# Design review of a minibinder against Ycf54

The target was Ycf54 from Bangiopsis subsimplex.

Target sequence: MFMKMYYILASKQFLLQEEPVEEILRERLNYYKDNNLSIDFWLVQNLNLLQTPELLQSAYNLVKDPAIIISTNIHFIDWLKLRLQYVKTGSLNSVDPSILKELNSK

Starting binder sequence: HNEEEEEKEEEEEEKRNETKKFKEYLKAIDEVLKEIEVSPELKERFKKEFERLKKEVEETKKKGSLEDHKRVLQELIEFFKKILKAKQ

Predicted complex (target, then binder):
């Protein structure tokens, strides 16, 4: 059984080192924690975890050192895209749910 | 016992999933190497490394553990990333 996930693609520098991005993600996590919501978004630095050659090719064609923010929640990704400007978005249509264990362990 | 049989079935299913990914990556690598614009010496080194990886995939499919399957897939992914970076 496979699931659909949505992502924002940009450089590691942009996603990990820009103060607005870090602050936005932290505030969102705090909201989830305060409301007992299950985490449904992740910052992924090691794209090997997603194991899709098409994503890797797209990412490395775009930037030298890519990372992604991935989620099952399309509305979060759309909202985040509006705030971050100049990022690329996409989707993965056949993600194995087992990836969630690896994503949550980090 | 039932827990042992369930674990073996899950492991074999994961091996089949990993083997499917081997095929996807082998195809993607082959396509990039055909079109890559690097020095002839570097292209030849990439082709030799790719041949080694293909042999390792075949050995892993025949008698590899699940851990071997995961390790070999990571090697394929890392090689793919290497040739993509060289293409830039």

All structures and binding effects here were model predictions, and experiments might show something different.

## 1. Glu78 and Lys85

The first candidate put lysine in place of Glu78 and alanine in place of Lys85, both on binder helix 3. Glu78 had hydrogen-bonded to target Asn48, and Lys85 had rested against target Tyr60.

The variant was predicted to be far less able to bind than the starting design. It had no reliable docked position and was dropped. Charge reversal beside Asn48 or lost cover over Tyr60 could have been responsible.

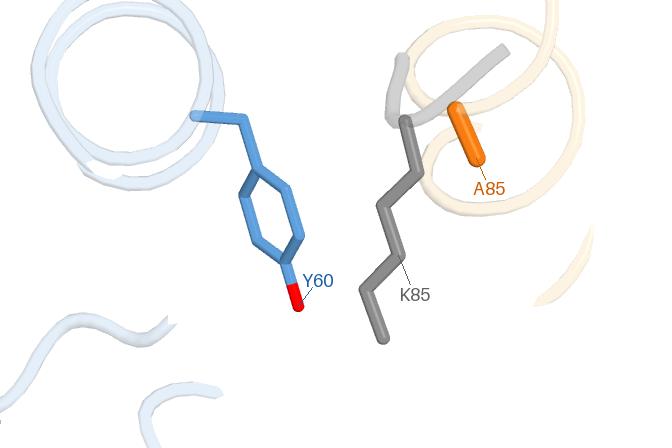
Alanine in place of binder Lys85 near target Tyr60, with the old side chain gray, the new one orange and the target blue. Dashes in these pictures mark polar contacts in a single prediction; the description keeps to bonds found in a majority of the models.

## 2. Asn17 and Ile77

Tyrosine went in place of Asn17 on binder helix 1, and alanine in place of Ile77 on helix 3. Asn17 had made no lasting contact, while Ile77 had lain against target Asn48 and Gln51.

In essence, the pair pushed predicted binding upward, and this candidate became the parent sequence. Tyr17 hydrogen-bonded to target Gln51 and touched target Asp96, while Ala77 still met Asn48. Binder Lys21 moved its hydrogen bond to the Gln51 backbone, and Lys81 switched from target Asn48 to Asn46. Tyrosine's reach, the room left by alanine, or both may have helped.

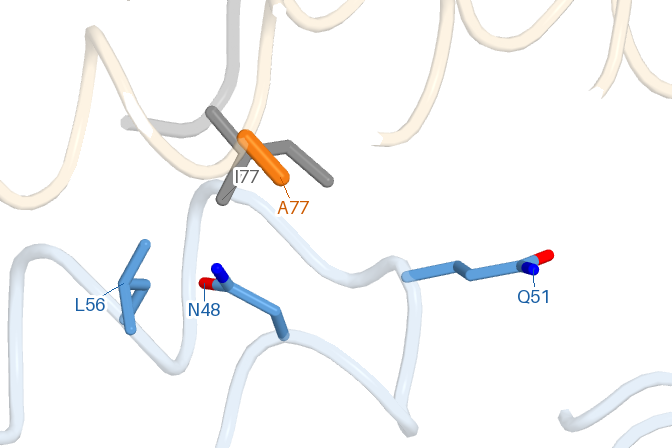
Alanine in place of binder Ile77, with target Asn48, Gln51 and Leu56.

## 3. Tyr25 and Glu78

This candidate carried glutamate in place of Tyr25 on helix 1 and aspartate in place of Glu78. Tyr25 had sat against target Gln51 and Pro53, and Glu78 had hydrogen-bonded to target Asn48.

Computed affinity stood far below that of the parent sequence. No dependable complex emerged. A carboxylate was probably a poor replacement for a ring against proline, and the shorter aspartate may have fallen short of Asn48.

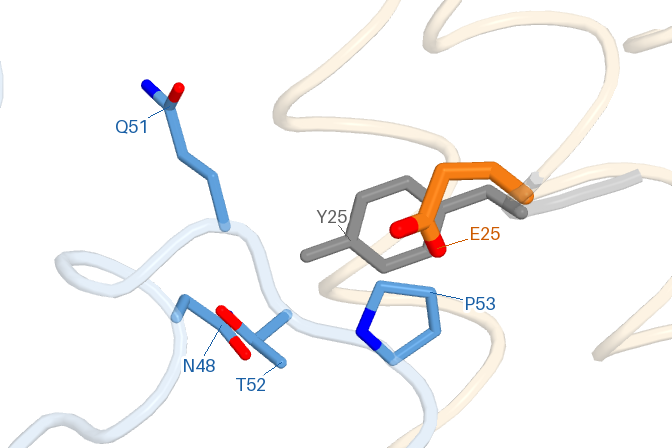
Glutamate in place of binder Tyr25, overlaid on the parent pose near target Asn48, Gln51 and Pro53.

## 4. Glu24, Tyr25 and Lys85

The substitutions were isoleucine in place of Glu24, glutamine in place of Tyr25 and arginine in place of Lys85. Glu24 had grazed target Pro53, Tyr25 had met target Gln51 and Pro53, and Lys85 had met target Tyr60.

The model indicated a greatly weakened interface and could not place the binder with confidence. Losing the ring at position 25 was again a plausible cause, though the other substitutions could have contributed.

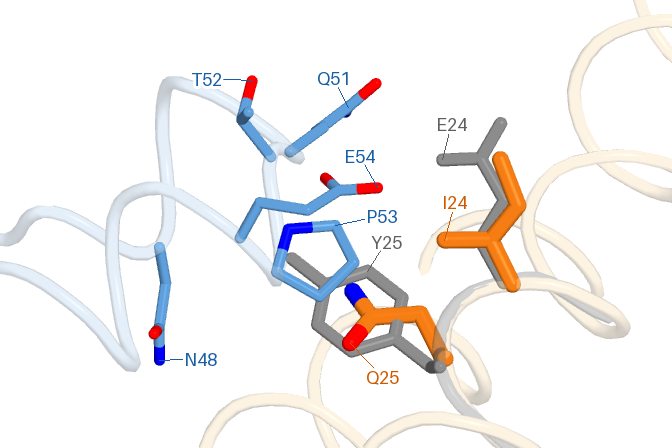
Isoleucine and glutamine in place of binder Glu24 and Tyr25, overlaid on the parent pose near target Gln51, Pro53 and Glu54.

## 5. Lys21, Ala77 and Gln88

Glutamine went in place of Lys21, lysine in place of Ala77 and valine in place of the terminal Gln88. Lys21, on helix 1, had bonded to the backbone of target Gln51, and Ala77 had touched target Asn48. Gln88 had bonded to the target backbone at Tyr60 and Val63.

With these in place, the binder was expected to underperform the parent sequence badly. Its position on the target was unresolved. Lysine may have crowded Asn48, and valine offered no side-chain hydrogen bonds.

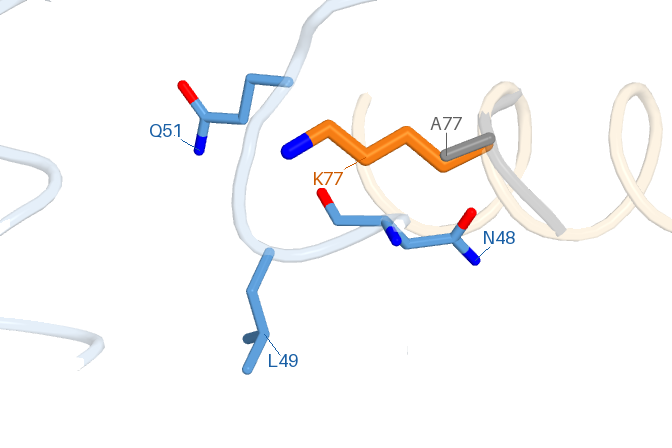
Lysine in place of binder Ala77, overlaid on the parent pose near target Asn48, Leu49 and Gln51.

## 6. Lys87

The sole substitution was phenylalanine in place of Lys87, which had only brushed target Asn61 from the end of helix 3.

Checked in silico, it looked like a major downgrade in binding. No trustworthy pose resulted, and the faint original contact did not explain so large a loss.

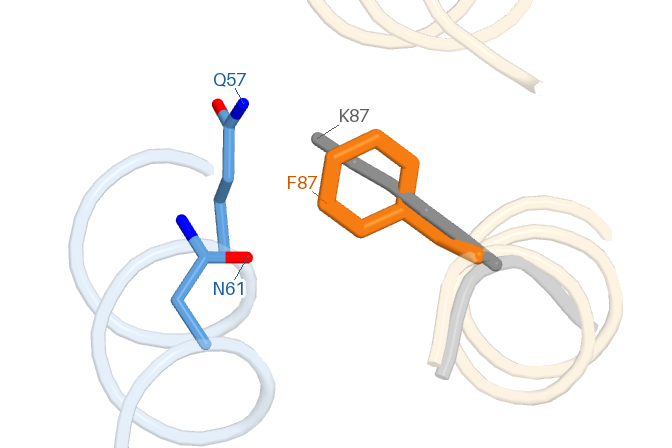
Phenylalanine in place of binder Lys87, overlaid on the parent pose near target Gln57 and Asn61.

## 7. Tyr17, Phe80 and Lys81

This candidate had phenylalanine in place of Tyr17, alanine in place of Phe80 and asparagine in place of Lys81. Tyr17 had engaged target Gln51 and Asp96. On helix 3, Phe80 had covered target Pro53, Leu56 and Gln57, while Lys81 had spanned target Asn46 and Tyr60.

The variant was predicted to be much less able to bind, and its docking was uncertain. It gave up a hydroxyl, a large nonpolar surface and a long side chain at once, any of which might have mattered.

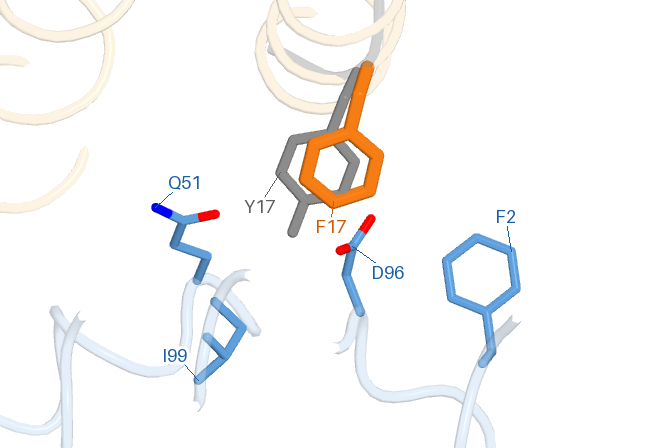
Phenylalanine in place of binder Tyr17, overlaid on the parent pose near target Phe2, Gln51, Asp96 and Ile99.

## 8. Ala77, Phe80 and Gln88

Valine went in place of Ala77, isoleucine in place of Phe80 and histidine in place of Gln88. The old residues had contacted, respectively, the target's Asn48, its Pro53, Leu56 and Gln57 patch, and its backbone at Tyr60 and Val63.

Taken together, these pushed predicted binding sharply downward. No credible arrangement of the complex remained. Valine and isoleucine, both branched close to the backbone, may have suited helix 3 poorly, and histidine may have missed glutamine's hydrogen bonds.

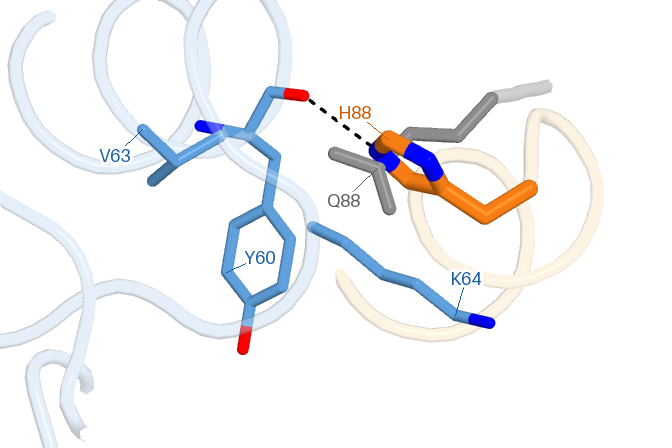
Histidine in place of binder Gln88, with target Tyr60, Val63 and Lys64.

## 9. Tyr25

Phenylalanine in place of Tyr25 removed only the hydroxyl from the ring that had lain against target Gln51 and Pro53.

Modelled affinity stood far below that of the parent sequence. Phe25 kept both contacts and added target Leu56, but the binder shifted. Its Tyr17 and Lys81 lost their hydrogen bonds to target Gln51 and Asn46. The hydroxyl therefore seemed to help set the binder's orientation, although it had no steady hydrogen bond to the target in the parent sequence.

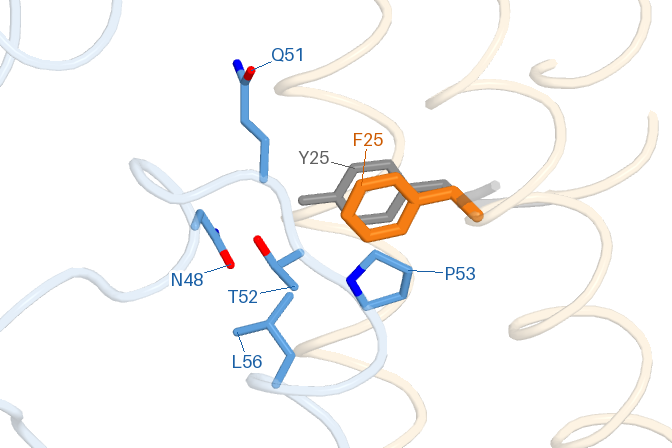
Phenylalanine in place of binder Tyr25, with target Gln51, Thr52, Pro53 and Leu56.

## 10. Phe80

Leucine went in place of Phe80, whose ring had covered target Pro53, Leu56 and Gln57.

The model indicated a stronger interface, and the substitution entered the parent sequence. Leu80 retained Pro53 and Leu56, binder Val32 now reached Gln57, and binder Leu73 left target Gln51. A smaller side chain that was still hydrophobic and suited to a helix may have let helix 1 settle against Gln57.

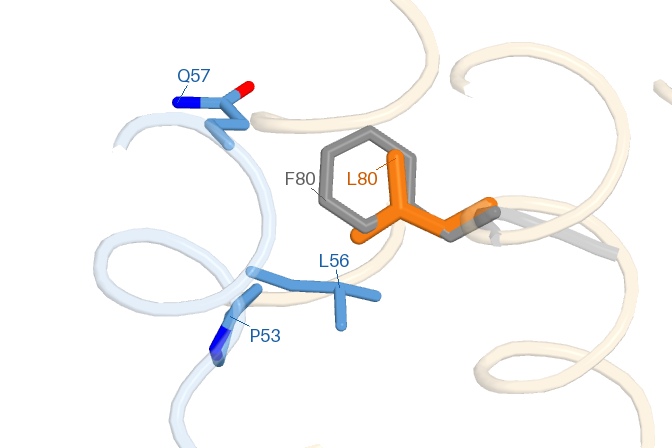
Leucine in place of binder Phe80, with target Pro53, Leu56 and Gln57.

## 11. Glu13, Lys23 and Ala28

Helix 1 received leucine in place of Glu13, glutamate in place of Lys23 and isoleucine in place of Ala28. The first two had lacked stable contacts, and Ala28 had skimmed target Pro53 and Gln57.

With these in place, the binder appeared roughly to match the parent sequence in predicted binding, and they were not kept. Ile28 pressed against target Pro53, Glu54 and Gln57, while the other two stayed clear. The extra contact brought no evident net benefit.

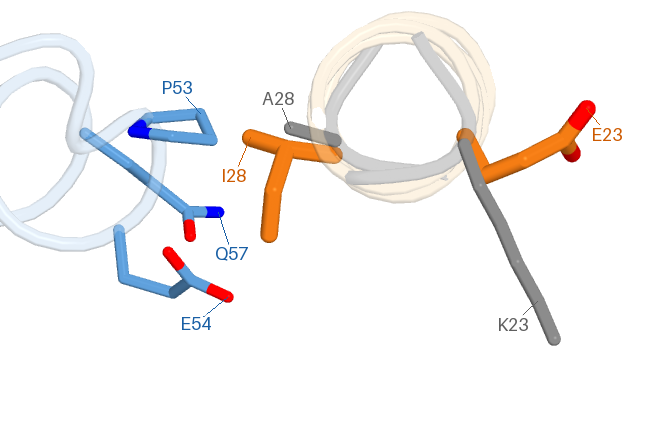
Isoleucine and glutamate in place of binder Ala28 and Lys23, with target Pro53, Glu54 and Gln57.

## 12. Glu14, Glu18 and Lys23

This candidate put lysine in place of Glu14, tyrosine in place of Glu18 and glutamate in place of Lys23. None of these helix 1 residues had consistently touched the target.

Overall, the trio pushed computed binding upward, and all were carried forward. The new residues also made no lasting contact, but binder Tyr17, Leu73 and Gln88 gained contacts with target Phe2, Gln51 and Lys64, respectively. The benefit was probably indirect, perhaps through charge balance along the helix, and could not be assigned to one substitution.

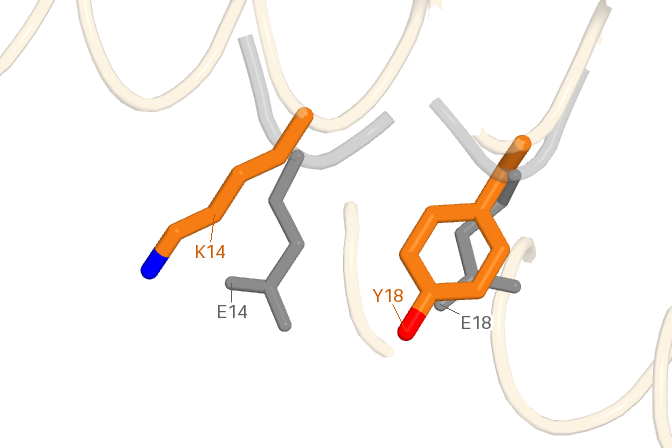
Tyrosine and lysine in place of binder Glu18 and Glu14, with no target residue near enough to be drawn.

## 13. Lys21

Leucine went in place of Lys21, which had hydrogen-bonded to the backbone of target Gln51.

The variant was predicted to be less able to bind than the parent sequence. Leu21 touched Gln51 without bonding to it, binder Tyr17 lost its own bond to Gln51, and binder Glu24 left target Pro53. Lysine's amino group likely helped anchor this polar part of the interface.

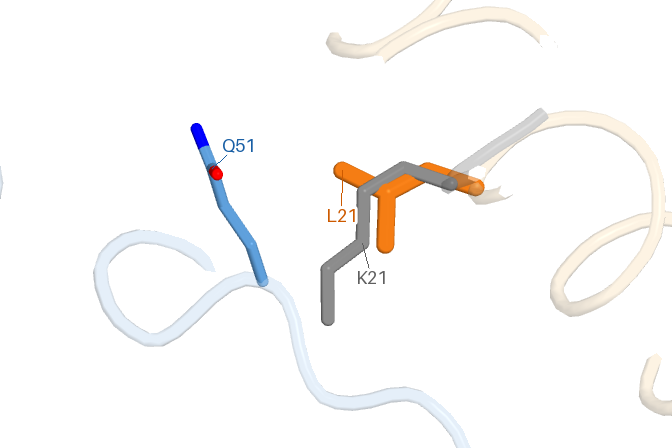
Leucine in place of binder Lys21, with target Gln51.

## 14. His69 and Lys81

Helix 3 received phenylalanine in place of His69 and valine in place of Lys81. His69 had no regular target partner, whereas Lys81 had bonded to target Asn46 and lain along target Tyr60.

On balance, the pair pushed modelled binding downward. Phe69 stayed off the target, and Val81 met target Leu56 and Tyr60. The Asn46 bond disappeared, as did the one from binder Glu78 to target Asn48. Nonpolar contact apparently could not make up for them, though an effect of Phe69 was not excluded.

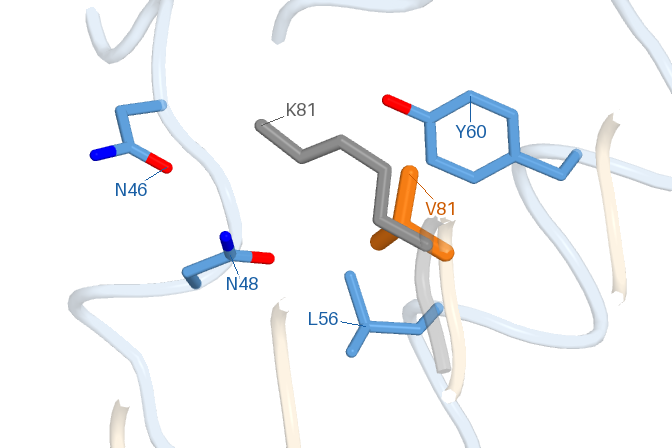
Valine in place of binder Lys81, with target Asn46, Asn48, Leu56 and Tyr60.

## 15. Tyr17, Lys81 and Leu84

Asparagine went in place of Tyr17, histidine in place of Lys81 and serine in place of Leu84. Tyr17 had engaged target Phe2, Gln51 and Asp96, and Lys81 target Asn46 and Tyr60. Leu84, on helix 3, had nestled among target Leu56, Gln57 and Tyr60.

Predicted affinity stood far below that of the parent sequence. Asn17 held no contact, and Ser84 kept only Tyr60. His81 bonded to Tyr60 and touched target Asn48 and Leu56, but lost Asn46. New hydrogen bonds, here and elsewhere, seemingly failed to offset the lost tyrosine and leucine surfaces.

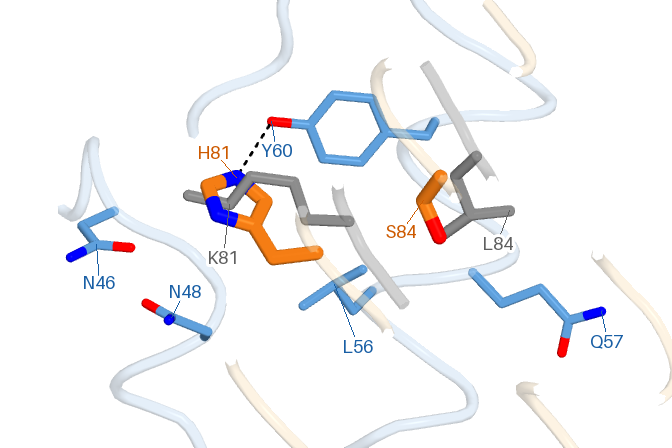
Histidine and serine in place of binder Lys81 and Leu84, with target Asn46, Asn48, Leu56, Gln57 and Tyr60.

## 16. Lys21 and Ala28

This candidate combined leucine in place of Lys21 with isoleucine in place of Ala28. Lys21 had bonded to the backbone of target Gln51, and Ala28 had rested on target Gln57.

The model indicated a much weaker interface. Leu21 touched Gln51, and Ile28 met target Pro53, Glu54 and Gln57, but binder Tyr17 lost its Gln51 bond and Tyr25 its Gln51 contact. The drop exceeded that for Leu21 alone, suggesting that bulk at position 28 was costly once the lysine was gone.

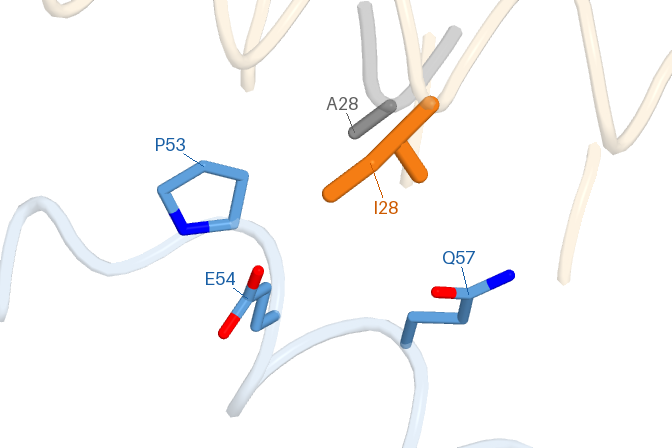
Isoleucine in place of binder Ala28, with target Pro53, Glu54 and Gln57.

## 17. Leu73

Asparagine went in place of Leu73, a helix 3 residue that had leaned on target Gln51.

With it in place, the binder was expected to bind less well than the parent sequence. Asn73 still touched Gln51, but binder Tyr17 traded its Gln51 bond and its contact with target Asp96 for a bond to the backbone of target Ser94. Binder Lys14 formed a salt bridge with Asp96. Leucine may have been better at holding Gln51 where Tyr17 could reach it.

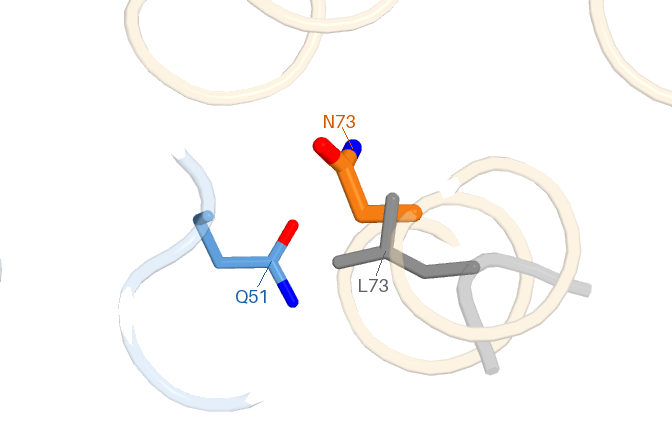
Asparagine in place of binder Leu73, with target Gln51.

## 18. Glu13, Lys21 and Ala28

Leucine went in place of both Glu13 and Lys21, and isoleucine in place of Ala28. Glu13 had no stable contact, Lys21 had bonded to the backbone of target Gln51, and Ala28 had touched target Gln57.

Checked in silico, this looked like a large downgrade in binding. Leu13 stayed clear, Leu21 only grazed target Gln51 and Pro53, and Ile28 met target Pro53, Glu54 and Gln57. Binder Tyr17 and Tyr25 suffered the same losses as in candidate 16, which pointed to a shared cause.

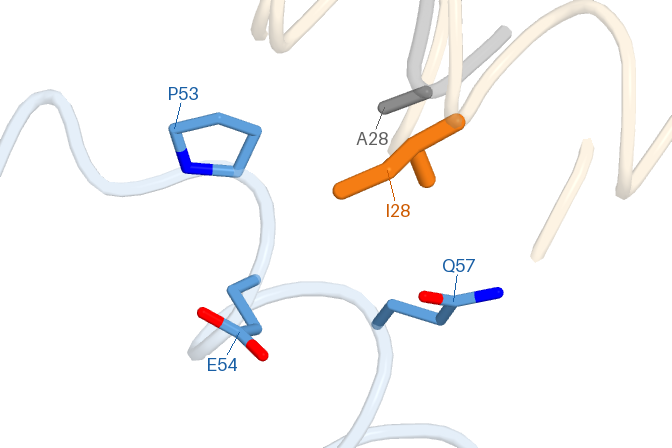
Isoleucine in place of binder Ala28, beside target Pro53, Glu54 and Gln57.

## The best design and what the predictions favored

Candidate 12 was the best overall, with a confidently modelled interface and far better predicted binding than the start. Its accumulated substitutions were Lys14, Tyr17, Tyr18, Glu23, Ala77 and Leu80.

Final binder sequence: HNEEEEEKEEEEEKKRYYTKKFEEYLKAIDEVLKEIEVSPELKERFKKEFERLKKEVEETKKKGSLEDHKRVLQELAEFLKKILKAKQ

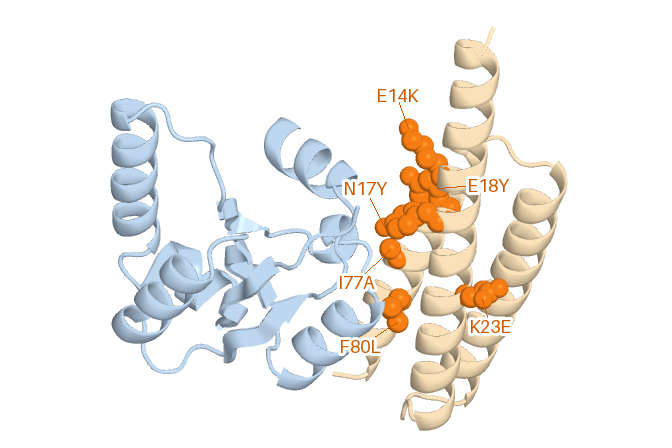
The final complex, with the target pale blue, the binder pale orange and side chains that differ from the start as orange spheres.

The predictions favored a hydrophobic center bordered by hydrogen bonds, presented by binder helices 1 and 3. At the center, leucines at binder positions 80 and 84 covered target Pro53, Leu56, Gln57 and Tyr60, with leucine preferred to phenylalanine at 80. Around target Gln51, single substitutions supported tyrosine over phenylalanine at binder position 25, lysine over leucine at 21 and leucine over asparagine at 73. Each of those losing alternatives also broke the hydrogen bond from binder Tyr17 to Gln51.

Evidence for the remaining contacts came from combined substitutions and was less certain. It favored tyrosine at binder position 17, small residues at 28 and 77, and long polar side chains along the border: Glu78 for target Asn48, Lys81 for target Asn46 and Tyr60, Lys85 for Tyr60, and Gln88 for the nearby target backbone. The predictions argued against replacing binder Tyr25, putting phenylalanine at 87, or trading the hydrogen bonds of Lys21 and Lys81 for nonpolar contact.